# Side-chain changes in a nanobody against a lipocalin-like protein

Target, a lipocalin-like domain-containing protein from Methylocystaceae: MFASHRACVSEIERQYADDQRRIAEKTVEADGSSRETSLETSGIERTGTNDVRYQATIWYHHGRVRTDLGKIETSHSFETRLQECKGAMLHMSGETGYTLSTFEPWKKSAP

Starting nanobody: QVQLQESGGGLVQAGGSLRLSCAASGSTSNIFRMGWYRQAPGKQRELVAAIFRNGLTLYANSVKGRFTISRDNAANTVYLQMNSLKPEDTAVYYCNVLQRISGKPHQEYWGQGTQVTVSS

Structure prediction before any mutation:
Amino acid sequence: MFASHRACVSEIERQYADDQRRIAEKTVEADGSSRETSLETSGIERTGTNDVRYQATIWYHHGRVRTDLGKIETSHSFETRLQECKGAMLHMSGETGYTLSTFEPWKKSAP
Amino acid sequence: QVQLQESGGGLVQAGGSLRLSCAASGSTSNIFRMGWYRQAPGKQRELVAAIFRNGLTLYANSVKGRFTISRDNAANTVYLQMNSLKPEDTAVYYCNVLQRISGKPHQEYWGQGTQVTVSS
């Protein structure tokens, strides 16, 4: 529990700012491997007089060169975030996971 | 495996309304998020709205107050009510489903997409 509602909201604001800093446009390496991070959120929402909510999904997208298979292995991981201030009390929940990999043909000159 | 059936798109004048639906069938246990993404010509695909198993909803800022996502409690069907449509809402809308599989990678499913065109 925080010292105040304002202090609880400040922690949510800190988390939101941190999540925003994680956003990274897709970069593709010379060998065809890749990374991208995206953030899906409605931002920080007031849901009542002393109620504030932050709900987000952070996606991590990876392409990894599998030279043993001659393929690019594409995978995605995510974390969901729900943070709520009910007065000065912060409630948090979330889930992490990853999706099944998919595979695409690999060529060295691919962007 | 989960199969998605989308419907409800079309052409509508600005200020009008459309209702999209997406029915999930097959092995639908442990679906924890259903929602809609859209992609306009020349733009990246973006989240429009999502609804979680616990009933919480999430909306893109550009659609808040105009769009409402809901879920049929008895069916694995998600709806997107789109009111006060603007030309900027013109896009292909895709249903998306996330399913938790115990001890295995989570599954992500996409619909084939439905066109929404909003004329001025």

The site lay mostly on target strands, with acidic Glu40, Glu45 and Glu95, polar Gln55, Thr57 and Thr80, and aromatic Trp59, Phe78 and Tyr98. All structures and outcomes here are model predictions, untested by experiment. Numbering is sequential along each chain rather than by an antibody scheme. Changed residues always belong to the binder, and each candidate was compared with the baseline, the best design up to that point.

## Leucine at 52, isoleucine at 98

The first candidate had leucine in place of Phe52, which lay against target Gln55 and Thr80 from CDR2, and isoleucine in place of Leu98, which met target Trp59 from CDR3. Predicted affinity was essentially unchanged, and the baseline stood. Ile98 still met Trp59 while Leu52 found no stable partner, suggesting that the ring's contacts contributed little.

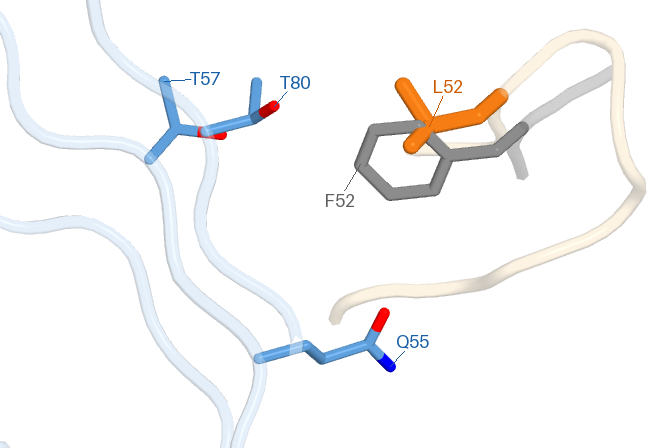
Leucine in place of Phe52 near target Gln55, Thr57 and Thr80, with the old side chain gray, the new orange and target residues blue. Throughout, dashed lines are the polar contacts of just the one model drawn; the text goes by what most predictions agree on, which may be fewer bonds.

## Phenylalanine at 58, asparagine at 100

Phenylalanine was put in place of Leu58, a CDR2 residue touching target Thr41 and Gln55, and asparagine in place of Arg100, which formed a salt bridge from CDR3 to target Glu95. Predicted affinity decreased. The complex could not be modelled with confidence, and neither change could be blamed alone.

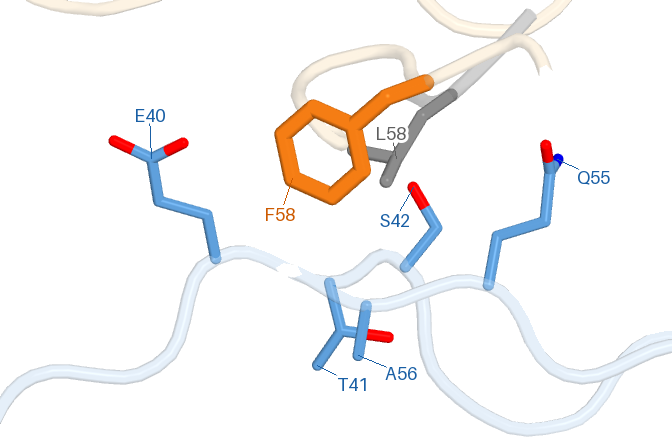
Phenylalanine in place of Leu58, with target Thr41 and Gln55.

## Glycine at 100

Glycine in place of Arg100 removed the side chain that paired with target Glu95. A decrease in predicted affinity followed, with no reliable binding geometry. Glycine may have loosened the loop, but there were no dependable contacts to check.

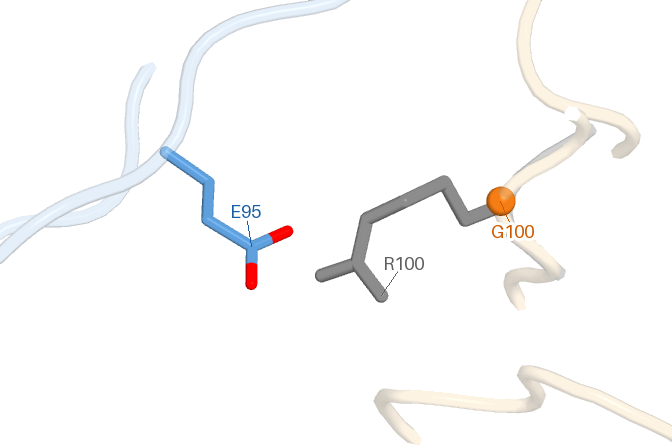
Glycine in place of Arg100, with target Glu95.

## Tyrosine at 100

Tyrosine in place of Arg100 offered target Glu95 a neutral ring instead of a positive charge. Predicted affinity decreased here too. The binder's placement was uncertain, leaving the cause unresolved.

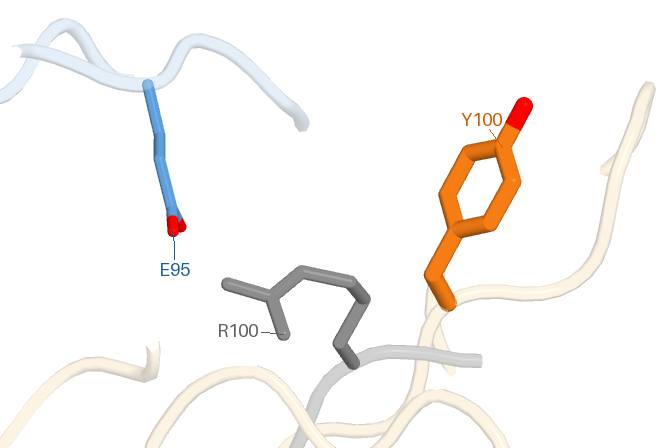
Tyrosine in place of Arg100, with target Glu95.

## Arginine at 58, threonine at 106

This candidate combined arginine in place of Leu58, beside target Thr41 and Gln55, with threonine in place of His106. That CDR3 histidine had rested on target Phe78 and Gly97, its backbone hydrogen-bonded to those of target Tyr98 and Leu100. The pair decreased predicted affinity and gave no trustworthy complex. Burying a charge or losing the ring could each have been costly.

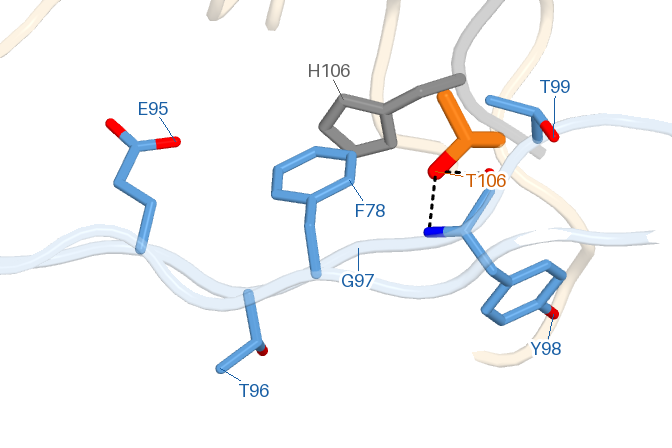
Threonine in place of His106, with target Phe78, Gly97 and Tyr98.

## Tyrosine at 58, valine at 107

Tyrosine in place of Leu58, next to target Thr41 and Gln55, came with valine in place of Gln107, which only grazed target Leu100. Predicted affinity decreased, and the model could not place the binder reliably. Since Gln107 touched so little, position 58 seemed the likelier cause, though it was not isolated.

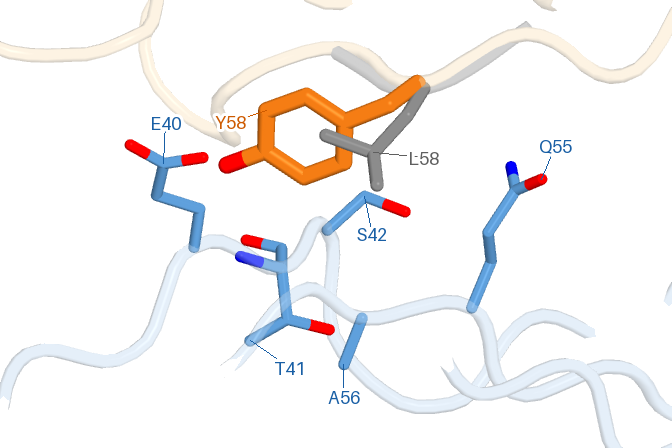
Tyrosine in place of Leu58, overlaid on the baseline's pose, with target Thr41 and Gln55.

## Serine at 32, alanine at 52

Serine was introduced in place of Phe32, which lay against target Phe78 and Glu95 from CDR1, and alanine in place of Phe52, near target Gln55 and Thr80. The result was decreased predicted affinity and an uncertain complex. Removing both rings probably left too little surface to cover the target's strands.

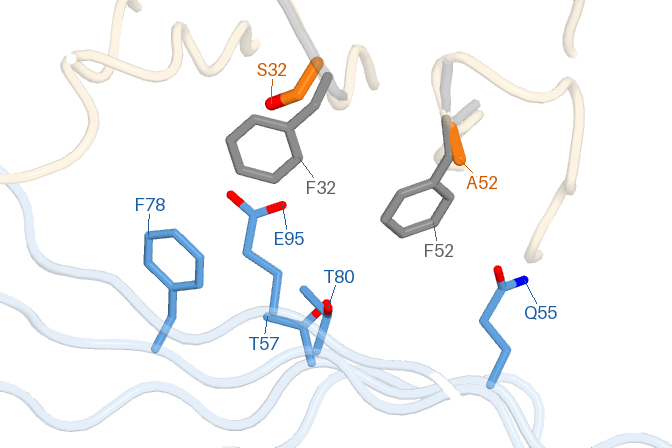
Serine in place of Phe32 and alanine in place of Phe52, overlaid on the baseline's pose, with target Gln55, Phe78, Thr80 and Glu95.

## Aspartate at 100

Aspartate in place of Arg100 reversed the charge that paired with target Glu95. Predicted affinity increased, and this candidate became the baseline. Asp100 sat near the like-charged Glu95, binder Leu56 gained contact with target Gln55, and binder Arg33 lost its hydrogen bond to target Thr57. These contacts did not explain the gain. Evidently the salt bridge was dispensable, so its loss alone could not account for the earlier results at this position.

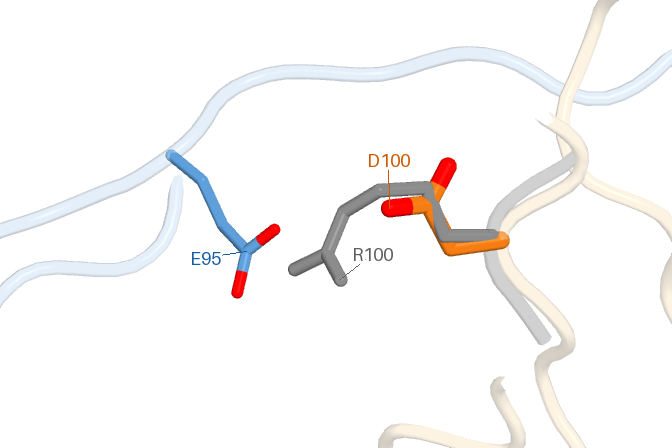
Aspartate in place of Arg100, with target Glu95.

## Tyrosine at 32

Tyrosine in place of Phe32 added a hydroxyl to a ring that now touched target Phe78, Thr80 and Glu95. This decreased predicted affinity. Tyr32 kept Phe78 and Glu95 but lost Thr80, suggesting a close fit with little tolerance for an extra polar group.

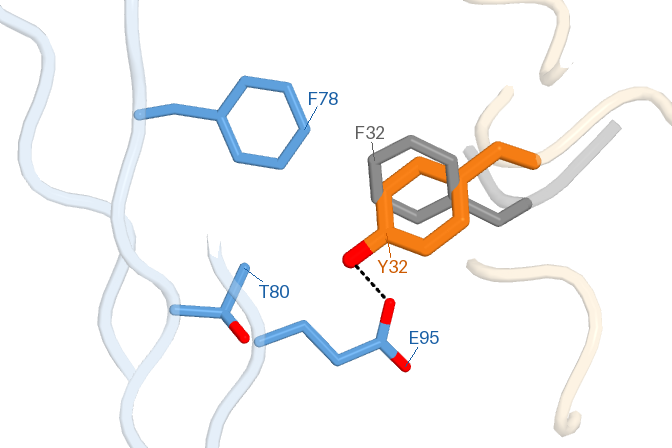
Tyrosine in place of Phe32, with target Phe78, Thr80 and Glu95.

## Methionine at 56, leucine at 105

The changes were methionine in place of Leu56, which touched target Gln55 and Leu82 from CDR2, and leucine in place of Pro105, which touched target Tyr98 from CDR3. Predicted affinity increased greatly, and both were carried forward.

Each kept its partners, with Met56 adding target Arg53 and Leu105 adding target Leu100. Binder Lys104 also gained a hydrogen bond to target Thr96, plus packing and a backbone hydrogen bond with target Tyr98. Methionine's reach may have helped, as may freeing CDR3 from proline's constraint to pair with the target strand; their shares could not be separated.

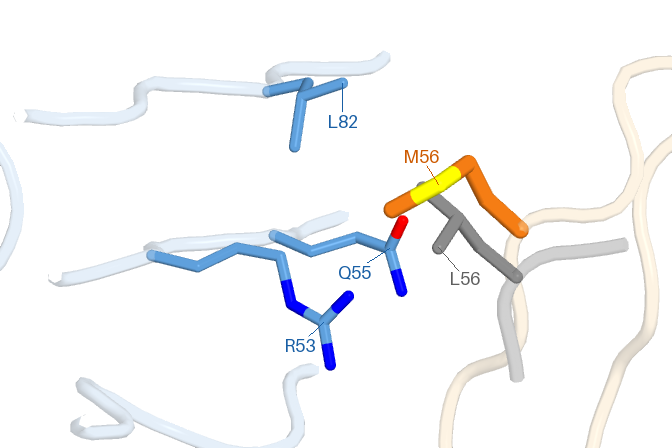
Methionine in place of Leu56, with target Arg53, Gln55 and Leu82.

## Arginine at 32, glycine at 98

Arginine in place of Phe32, which covered target Phe78, Thr80 and Glu95, accompanied glycine in place of Leu98, which touched target Trp59 and Phe78. Predicted affinity decreased sharply. Arg32 formed a salt bridge with Glu95, but binder Arg53 lost its own to that residue, Gly98 made no lasting contact, and binder Leu58 left target Ala56. A new ion pair apparently could not repay the lost nonpolar cover around Phe78.

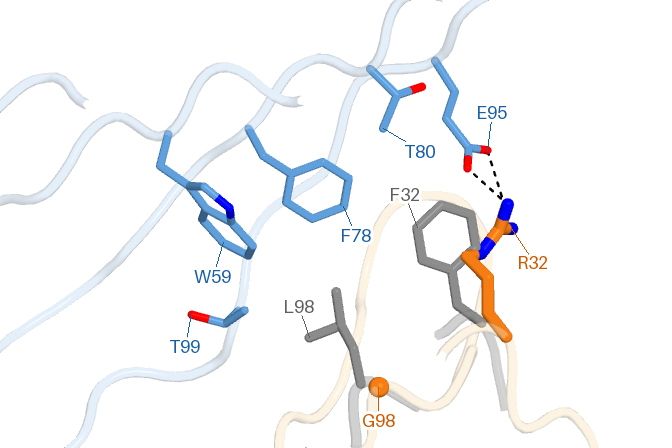
Arginine in place of Phe32 and glycine in place of Leu98, with target Trp59, Phe78 and Glu95.

## Isoleucine at 32, phenylalanine at 59

This candidate had isoleucine in place of Phe32, over target Phe78, Thr80 and Glu95, and phenylalanine in place of Tyr59, whose backbone hydrogen-bonded to target Ser42. The model predicted decreased affinity. Phe59 kept that bond, whereas Ile32 merely brushed Glu95, and binder Leu58 lost target Ala56. Position 32 probably needed the flat ring as well as nonpolar character.

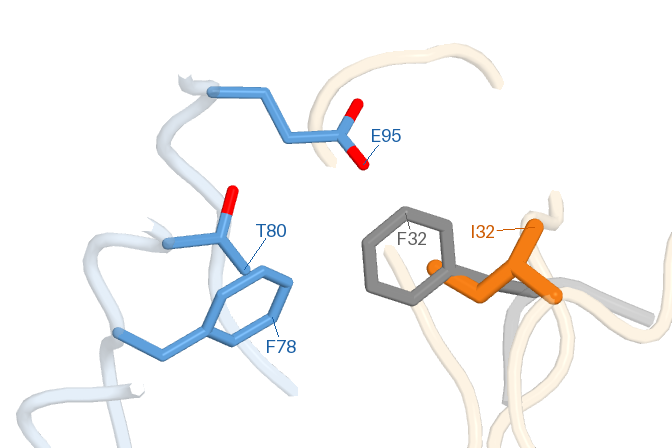
Isoleucine in place of Phe32, with target Phe78, Thr80 and Glu95.

## Arginine at 104

Arginine was tried in place of Lys104, which hydrogen-bonded to target Thr96 and both packed and paired backbones with target Tyr98. Predicted affinity held about level, and lysine stayed. Arg104 reproduced every contact, suggesting that either long, basic side chain served.

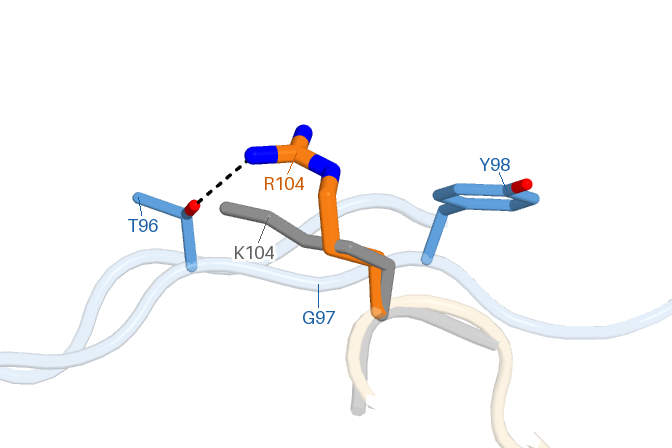
Arginine in place of Lys104, with target Thr96, Gly97 and Tyr98.

## Asparagine at 53

Asparagine in place of binder Arg53 altered the CDR2 residue that formed a salt bridge with target Glu95. Predicted affinity scarcely moved, and the baseline was retained. Asn53 had no persistent partner, so the bridge was probably worth little, as is common for ion pairs exposed to water.

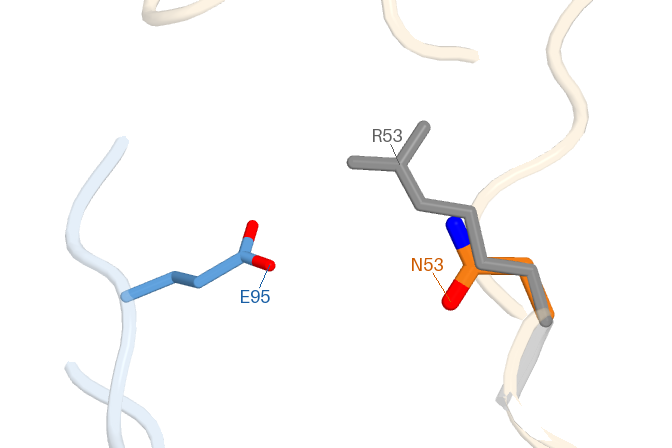
Asparagine in place of binder Arg53, with target Glu95.

## Tyrosine at 52, phenylalanine at 106

Tyrosine in place of Phe52, by now only skimming target Thr57 and Thr80, was paired with phenylalanine in place of His106, which met target Phe78 and bonded to the backbones of target Tyr98 and Leu100. Predicted affinity increased, making this the baseline.

Tyr52 hydrogen-bonded to target Thr57 and settled against Thr80. Phe106 kept the histidine's contacts and added target Gly97. Binder Met56 exchanged target Arg53 and Leu82 for Thr80, and binder Leu58 lost target Thr41. The new hydrogen bond, a less polar ring beside Phe78, or both could have produced the gain.

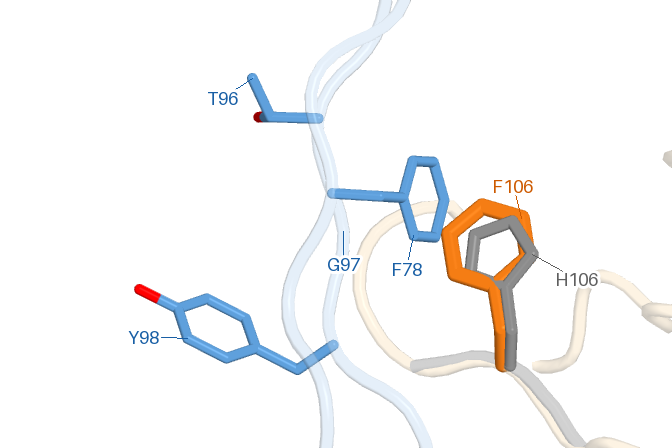
Phenylalanine in place of His106, with target Phe78, Gly97 and Tyr98.

## Methionine at 58, glycine at 106

Methionine went in place of Leu58, now against target Glu40, Gln55 and Ala56, and glycine in place of Phe106, which covered target Phe78 and Gly97. A large decrease in predicted affinity resulted, without a dependable structure. Losing the ring was a plausible cause, but every replacement of Leu58 had also come with an uncertain complex.

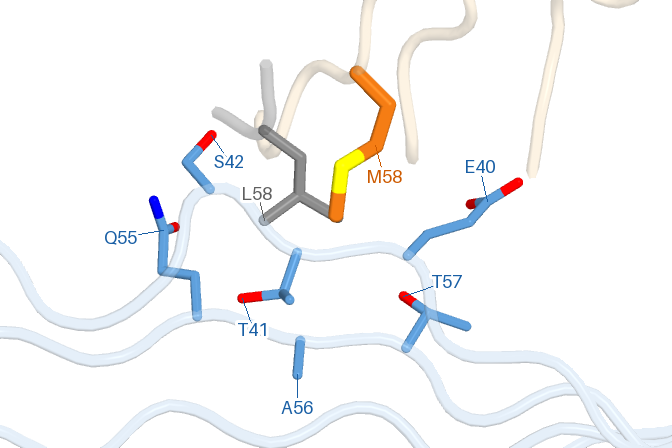
Methionine in place of Leu58, with target Glu40, Gln55 and Ala56.

## Methionine at 33, tyrosine at 106

Methionine in place of Arg33, the CDR1 salt-bridge partner of target Glu40, was combined with tyrosine in place of Phe106, over target Phe78 and Gly97. Predicted affinity decreased. Tyr106 preserved all contacts while Met33 held none, pointing to the lost bridge, although a cost from the hydroxyl was not excluded.

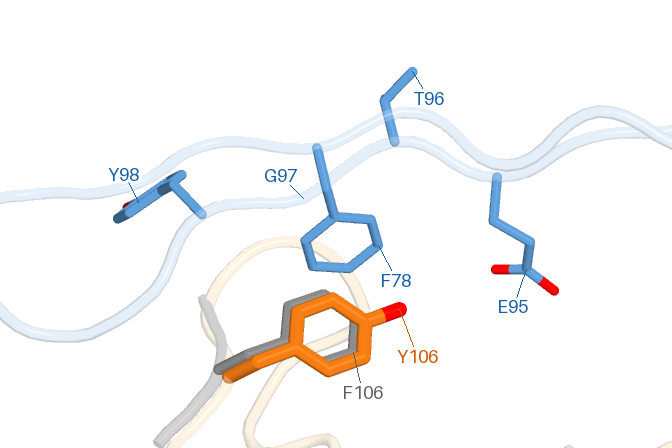
Tyrosine in place of Phe106, with target Phe78, Gly97 and Tyr98.

## Proline at 53, valine at 106

Proline was placed in the binder in place of Arg53, partner of target Glu95, with valine in place of Phe106, over target Phe78 and Gly97. Predicted affinity decreased steeply. Pro53 made no stable contact, and Val106 kept Phe78 and the backbone bonds but lost Gly97. Binder Phe32 left target Thr80 and Glu95, binder Tyr52 lost its bond to target Thr57, and binder Met56 regained target Leu82. Because asparagine had been tolerated at 53, a proline-distorted CDR2 or the missing ring seemed likelier causes than the lost charge.

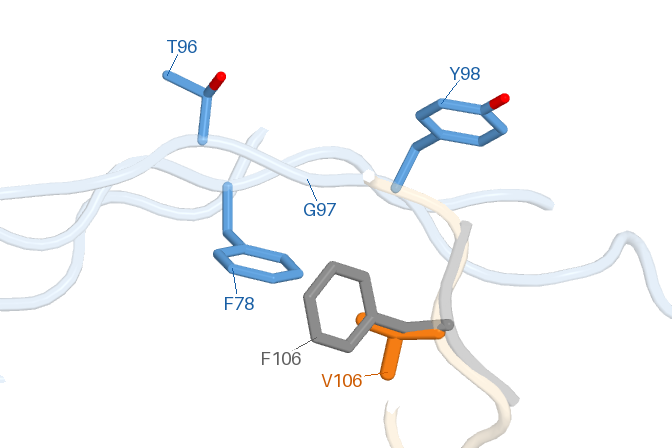
Valine in place of Phe106, with target Phe78, Gly97 and Tyr98.

## The resulting design and the target's preferences

Best design overall: QVQLQESGGGLVQAGGSLRLSCAASGSTSNIFRMGWYRQAPGKQRELVAAIYRNGMTLYANSVKGRFTISRDNAANTVYLQMNSLKPEDTAVYYCNVLQDISGKLFQEYWGQGTQVTVSS

It carried Tyr52, Met56, Asp100, Leu105 and Phe106, with a confidently modelled interface and far higher predicted affinity than the start.

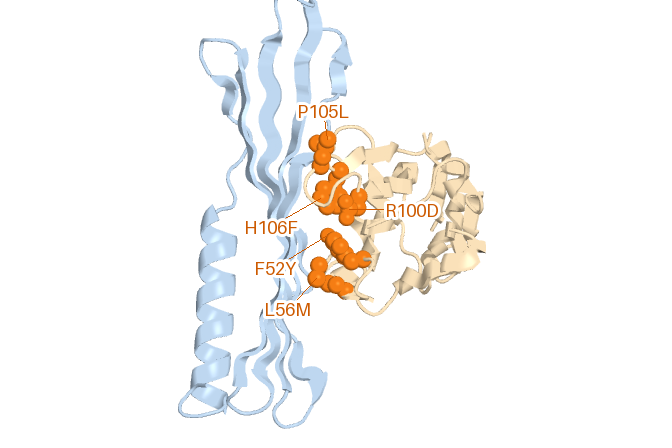
The final complex, target pale blue and binder pale orange, with side chains that differ from the start as orange spheres.

The predictions favored nonpolar cover of target Phe78 by binder Phe32, Leu98 and Phe106, with CDR3 backbone pairing to target Tyr98 and Leu100, a long basic residue at binder 104 and leucine at 105. In CDR2 they favored Tyr52 bonding to target Thr57, Met56 against target Gln55 and Thr80, and retention of Leu58, though none was changed alone. Binder Arg33 appeared worth keeping opposite target Glu40. Framework Tyr37 and Leu47 also met Glu40, and Lys64 met target Ser42 and Glu45, but these were never varied.

Salt bridges to target Glu95 earned little in the predictions, and aspartate was preferred at binder 100 for unexplained reasons. The changes to avoid, mostly inferred from paired changes, were replacing Phe32 or Leu58, small side chains at 98 or 106, and proline at 53.